Q: The target is the MIB/HERC2 domain of the Xenopus laevis E3 ubiquitin-protein ligase mib1: SKKITARGIFAGARVVRGVDWQWEDQDGGNGRRGKVTEIQDWSASSPHSAAYVLWDNGAKNLYRVGFEGMSDLKCVQDA

The starting antibody Fv is: VH: EVQLVQSGAEVKKPGASVKVSCKASGYNFKAWMMYWVRQAPGQGLEWIGEIIPIIGKANFNEKFKSRATLTVDTSTSTAYLELSSLRSEDTAVYYCARDSSLYYWGQGTLVTVSS VL: DIQMTQSPSSLSASVGDRVTITCKASQNIFEDLAWFQQKPGKAPKGLIRSAGSLASGVPSRFSGSGSGTDFTLTISSLQPEDFATYYCQQLYGLYDTFGQGTKVEIK

Structure prediction before any mutation:
Amino acid sequence: SKKITARGIFAGARVVRGVDWQWEDQDGGNGRRGKVTEIQDWSASSPHSAAYVLWDNGAKNLYRVGFEGMSDLKCVQDA
Amino acid sequence: EVQLVQSGAEVKKPGASVKVSCKASGYNFKAWMMYWVRQAPGQGLEWIGEIIPIIGKANFNEKFKSRATLTVDTSTSTAYLELSSLRSEDTAVYYCARDSSLYYWGQGTLVTVSS
Amino acid sequence: DIQMTQSPSSLSASVGDRVTITCKASQNIFEDLAWFQQKPGKAPKGLIRSAGSLASGVPSRFSGSGSGTDFTLTISSLQPEDFATYYCQQLYGLYDTFGQGTKVEIK
């Protein structure tokens, strides 16, 4: 019932910045964590290619997780 | 330094529209979400919505969805909130902020709606 | 939508007092809650993120706790500059809401 990207990202996943990150310090810095709120489409022609993230510092934004092959995020192991 | 400079105060009659601008500087405007909040006199804060400039996508508080429009002009690094069909209850200070963390705010724009 | 109820709506306190403000969510929001301070005529200032994480530059006398539906902001020893209105903000999902505010006044 939940959308999952080709990268395996889903709502509720814990994430950090990924290899294609180009979003400055929105996450609070390398290694800082966020939680995926929702899987979305980056564009109408690219379904399930983006993730809306709430970072632990309170910032939110939409990130590419499949759009044009980009991986702005990666899942983290639960602590 | 990050700065958000908003347009000046407005006085409007019921039924009119208002468009508040928020000019950003000191950061990559396209990369960061713009967050919009208002505060009626003597009242708490109320979220209006947000816009993701790089793709132009906006999310709204359902209360405002039929009357609010969020846009950006990336060539001037300016975000806009337009609110139509104004009522006296819309009298408030309107703020822009760089993302939901609310660390960087505009100075506020007072919109007064009176007959 | 998710309603946020703050209590008390106002309080009077003296410098040096321990002040506790609560915020209750109408549904589980996990730890997706922030606290803000607002002084008259100024934009709000962030204090706490993720229910308990102190924002940069905020004095250590401020602390936050809670998860799920019940959250607390504590000022361990009230200072003159702390007389202000405090708000909670829930950040769960795509839709944000704020508490109605708690005004902290000088006794």

All structures and binding effects here are computed predictions, not measurements.

With the heavy chain (HC) and light chain (LC) each numbered sequentially, what does LC L94I do in CDR-L3, where the leucine rests against target Y52?

A: It is computed to be favorable, and this design becomes the parent sequence. Isoleucine keeps target Y52 and adds E38, so a side chain that branches nearer the backbone seems to fit this surface better.

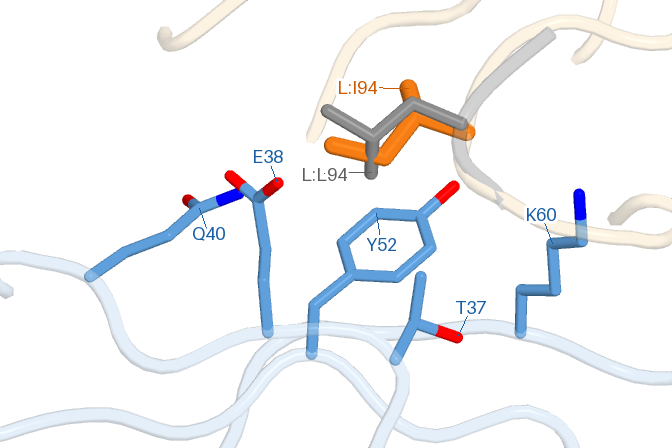
LC L94I beside target E38 and Y52, with the old side chain gray, the new one orange and target residues blue. These views use one predicted model apiece and draw its polar contacts as dashes; only those that persist from model to model count as bonds in the text.

Q: What about HC D99Q + HC S101A in CDR-H3? The aspartate touches target A59, while the serine touches G58 and A59 and shares a backbone hydrogen bond with G58.

A: The pair is superior by the score, and both are kept. Glutamine hydrogen-bonds to the backbone of target G58 and K60, which HC S100 stops doing, and lies against A59 and K60. Alanine contacts target N57 instead. Glutamine's longer, neutral amide may suit this strand, though neither mutation is isolated here.

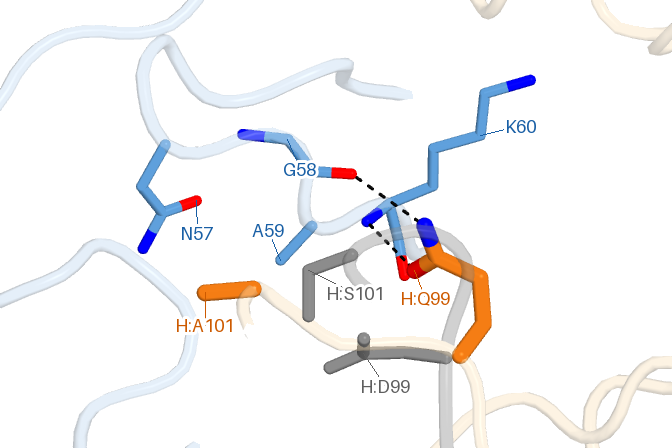
HC D99Q + HC S101A along target N57 through K60.

Q: HC E50 in CDR-H2 touches and hydrogen-bonds to target Y52. LC L91 in CDR-L3 contacts target L54 and K60, its backbone bonding to the latter. How does HC E50P + LC L91I fare?

A: It is computed to be unfavorable, so the parent sequence stands. Proline makes no lasting contact, whereas isoleucine keeps the backbone bond and sits against target L54 and G58. Losing the bond to target Y52 is a plausible cost.

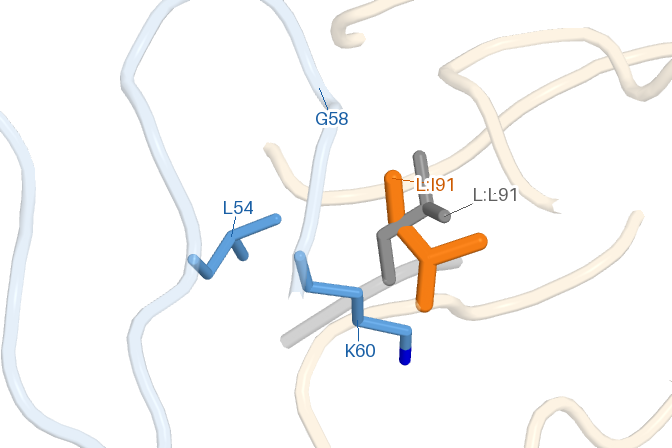
LC L91I near target L54, G58 and K60.

Q: In CDR-H1, HC M33 lies against target Y52, K60 and N61. What happens with HC M33E?

A: This design is inferior by the score and is dropped. Glutamate hydrogen-bonds to target Y52 and still touches N61, but loses K60 despite their opposite charges. The position probably prefers a nonpolar side chain.

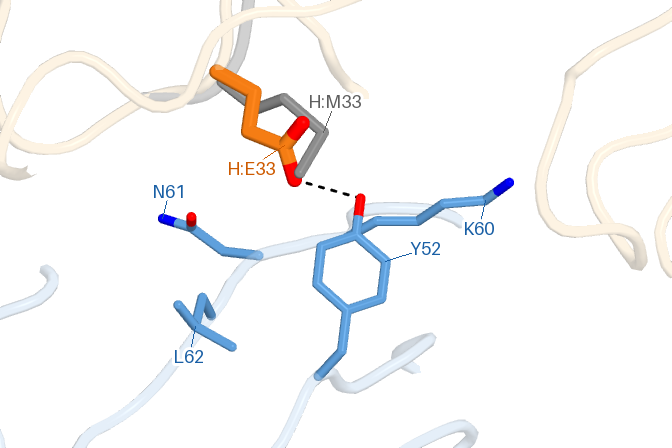
HC M33E among target Y52, K60 and N61.

Q: And HC M33I + LC L91I + LC Y92H? This changes the same methionine and leucine, plus a CDR-L3 tyrosine that grazes target K35, T37 and L54.

A: The combination is computed to be favorable, and all three enter the parent sequence. HC I33 retains target Y52 and N61, LC I91 covers target L54 and G58 while keeping its backbone bond to K60, and LC H92 has no stable contact. The isoleucines may fit more neatly, but the credit cannot be divided. Since LC L91I is compatible with a gain, HC E50P looks the likelier cause of the earlier setback.

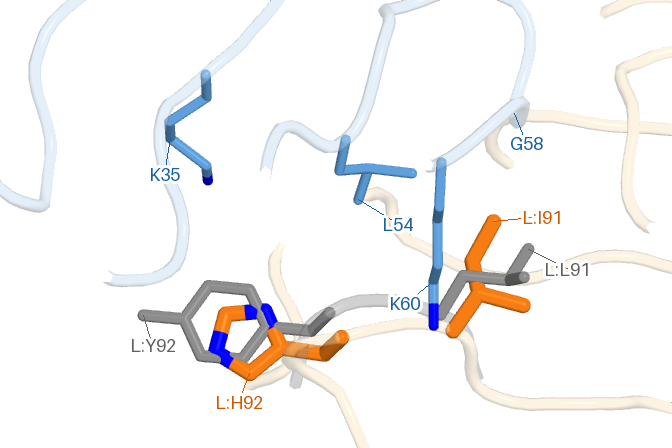
LC L91I + LC Y92H with target K35, L54, G58 and K60.

Q: HC I55 in CDR-H2 leans on target W42. Does HC I55V matter?

A: The design is about level by the score, so isoleucine stays. Valine touches target W42 and also L62, suggesting that a smaller hydrophobic group serves equally well.

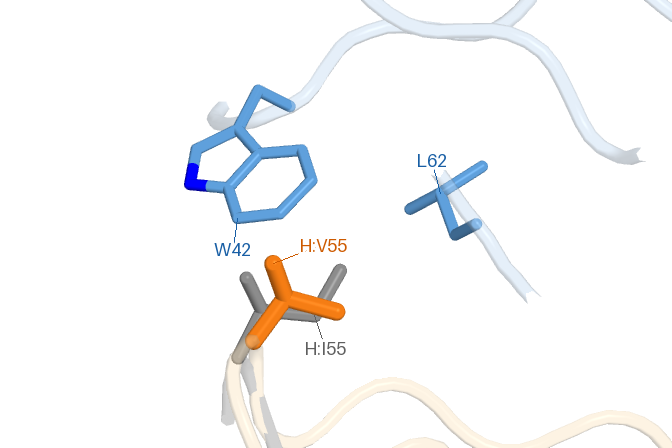
HC I55V next to target W42 and L62.

Q: What of HC I55L + LC I94L, where the first isoleucine meets target W42 and the second meets E38 and Y52?

A: By the score it is inferior, and neither mutation is kept. HC L55 still meets target W42, and HC N28 gains a hydrogen bond to target E24, but LC L94 only skims target E38. That fits the earlier preference for isoleucine at LC 94, although HC I55L may contribute.

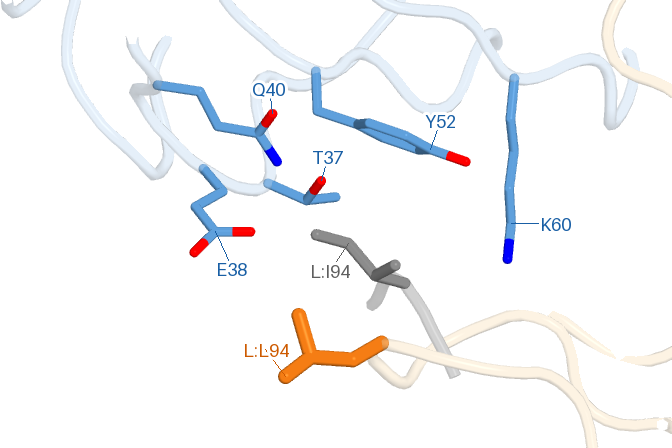
LC I94L facing target E38 and Y52.

Q: In CDR-H1, HC A31 touches target W23 and bonds through its backbone to Q26 and N61. HC W32 lies against target E24 and Q26, hydrogen-bonding to E24. How does HC A31I + HC W32Y compare?

A: It is computed to be roughly neutral, leaving the parent sequence unchanged. Tyrosine reproduces tryptophan's contacts, and isoleucine keeps alanine's while adding target E24. Either aromatic hydrogen-bond donor appears adequate.

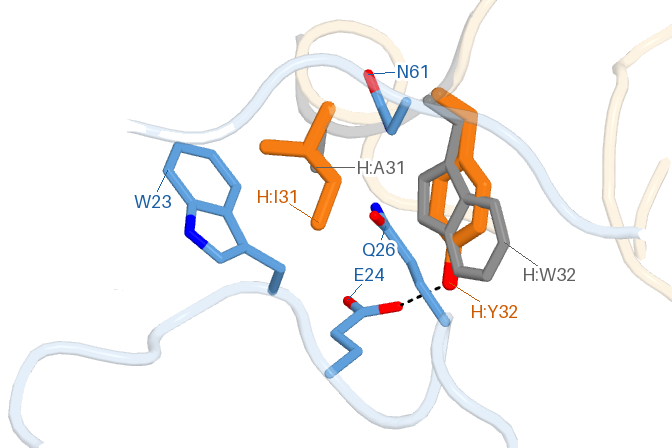
HC A31I + HC W32Y by target W23, E24, Q26 and N61.

Q: Next is HC Q99K + LC S50T + LC I91G. The glutamine bonds to the target backbone at G58 and K60, the CDR-L2 serine does so at D56, and the isoleucine covers target L54 and G58. What follows?

A: The design is far inferior by the score and is discarded. Lysine keeps only the bond to target G58, threonine trades the D56 bond for contact with N57, and glycine scarcely reaches G58. HC Y35 also loses a hydrogen bond to target K60, though the LC I94 backbone gains one. The combined loss of packing and bonds probably explains the drop.

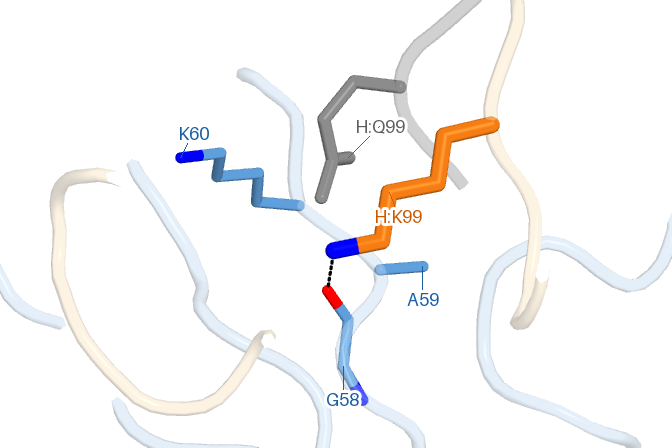
HC Q99K alongside target G58, A59 and K60.

Q: HC Y35 in CDR-H1, HC E50 and LC S50 hydrogen-bond to target K60, Y52 and the D56 backbone, respectively. What does HC Y35K + HC E50I + LC S50P give?

A: It is computed to be strongly unfavorable and is not adopted. All three bonds disappear, as does the one from HC Q99 to target K60. Lysine finds no steady partner, isoleucine brushes target Y52, and proline rests on G58. A new positive charge near target K60 may add to the penalty.

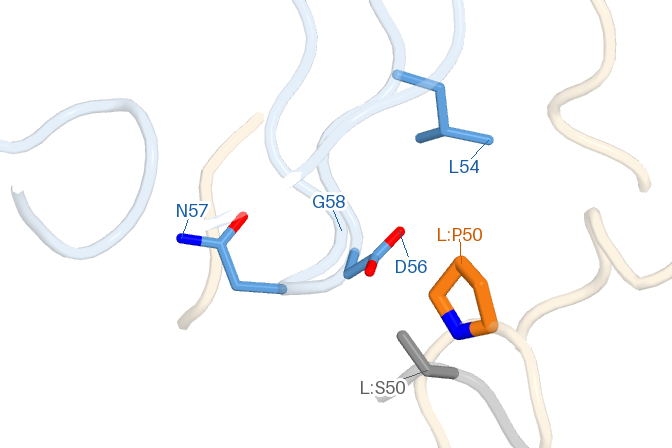
LC S50P near target D56, N57 and G58.

Q: How about HC A31L + LC R49K? The alanine sits on target W23, and the framework arginine on target N57.

A: There is little change by the score, so the parent sequence remains. Leucine adds contact with target E24 as HC W32 loses its packing there, and lysine hardly reaches target N57. Small gains and losses may cancel.

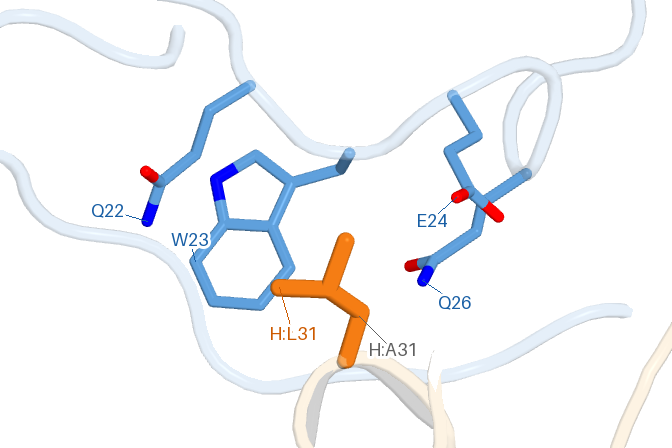
HC A31L beside target W23, E24 and Q26.

Q: HC A101 contacts target N57. What does the reversion HC A101S show?

A: It is computed to be about neutral, and alanine is retained. Serine makes the same contact, which suggests that HC D99Q supplies most of the earlier CDR-H3 gain.

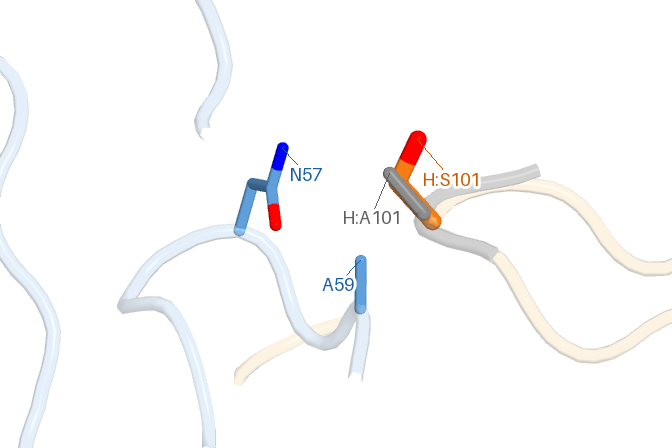
HC A101S with target N57 and A59.

Q: And HC A31R, replacing the alanine against target W23?

A: The two designs are comparable by the score, and the mutation is left out. Arginine keeps that contact and the backbone bonds to target Q26 and N61. This position seems to work mainly through its backbone, which would explain its tolerance.

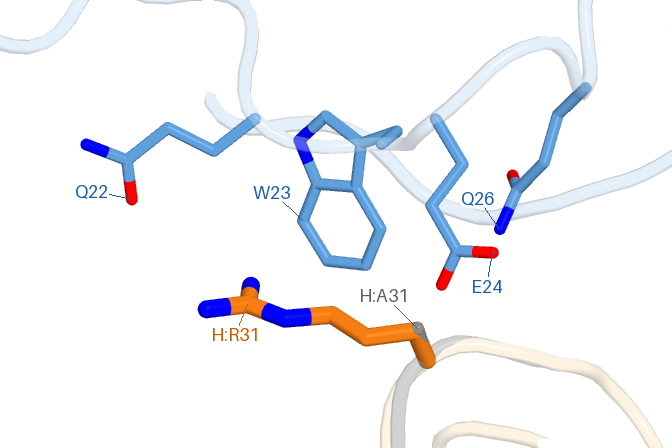
HC A31R by target W23, E24 and Q26.

Q: HC W32 engages target E24 and Q26, HC I33 meets target Y52 and N61, and LC F30 in CDR-L1 grazes target K35. What is the result of HC W32E + HC I33V + LC F30P?

A: It is inferior by a wide margin in the score, so the parent sequence holds. Glutamate only skims target Q26 and N61, valine loses Y52, and proline has no persistent contact. Replacing an aromatic ring with an acid near target E24 is plausibly costly, but the other mutations may share the blame.

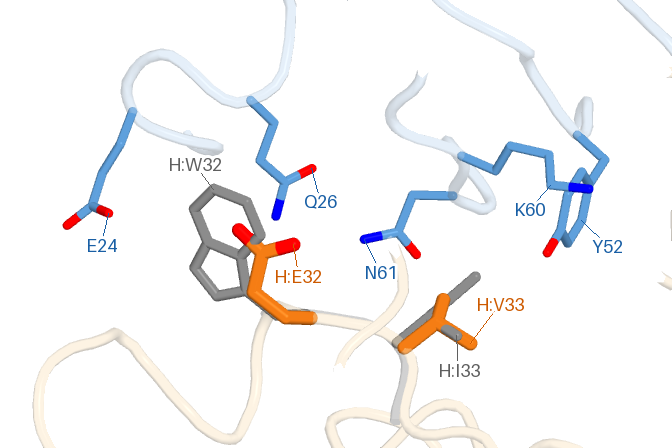
HC W32E + HC I33V among target E24, Q26, Y52 and N61.

Q: What about HC Q99Y + LC I91S, changing the glutamine bonded to target G58 and K60 and the isoleucine over L54 and G58?

A: This pair is computed to be highly unfavorable and is set aside. Tyrosine lies along target G58 through K60 but bonds only to G58. Serine keeps its backbone bond to target K60 but loses the packing. Both designs that shrink LC 91 and replace HC Q99 fare poorly, so either loss, or both, could be responsible.

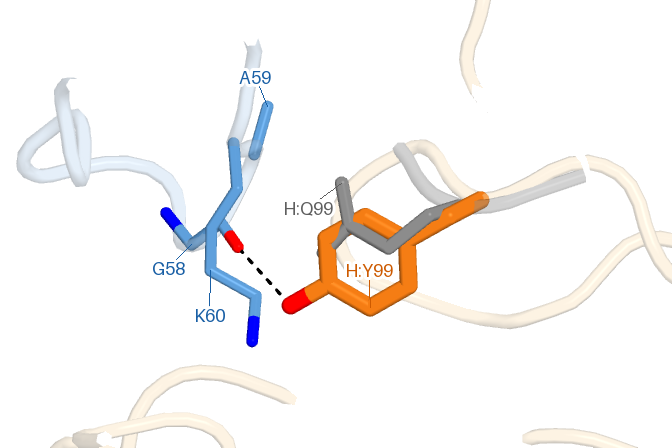
HC Q99Y against target G58, A59 and K60.

Q: Which design is best overall?

A: It carries HC M33I + HC D99Q + HC S101A + LC L91I + LC Y92H + LC L94I. It is far superior to the start by the score, and its interface is predicted with confidence.

Its sequence is: VH: EVQLVQSGAEVKKPGASVKVSCKASGYNFKAWIMYWVRQAPGQGLEWIGEIIPIIGKANFNEKFKSRATLTVDTSTSTAYLELSSLRSEDTAVYYCARQSALYYWGQGTLVTVSS VL: DIQMTQSPSSLSASVGDRVTITCKASQNIFEDLAWFQQKPGKAPKGLIRSAGSLASGVPSRFSGSGSGTDFTLTISSLQPEDFATYYCQQIHGIYDTFGQGTKVEIK

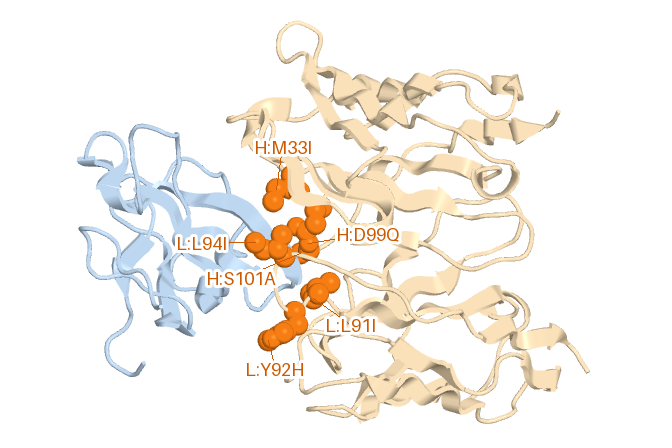
The final complex, with the target pale blue, the binder pale orange and side chains that differ from the start as orange spheres.

Q: What does this target want from a binder?

A: The predictions favor surrounding target K60 with polar partners: a salt bridge from LC D96 and hydrogen bonds from HC Y35 and the backbones of LC I91 and LC G93. Glutamine at HC 99 adds bonds to the target backbone at G58 and K60.

Nearby, they favor isoleucine at HC 33 and LC 94 against target Y52, a glutamate at HC 50 to hydrogen-bond with it, and a branched hydrophobic residue at LC 91 over target L54. An aromatic donor at HC 32 suits target E24, while aliphatic CDR-H2 residues cover target W23, W42 and L62. HC 31 tolerates varied side chains, and HC 101 accepts alanine or serine.

The predictions argue against glutamate at HC 33 and leucine at LC 94. On the evidence of combined mutations only, they also disfavor an acid at HC 32, a tiny residue at LC 91, and giving up the hydrogen bonds of HC Y35, HC E50, HC Q99 or LC S50.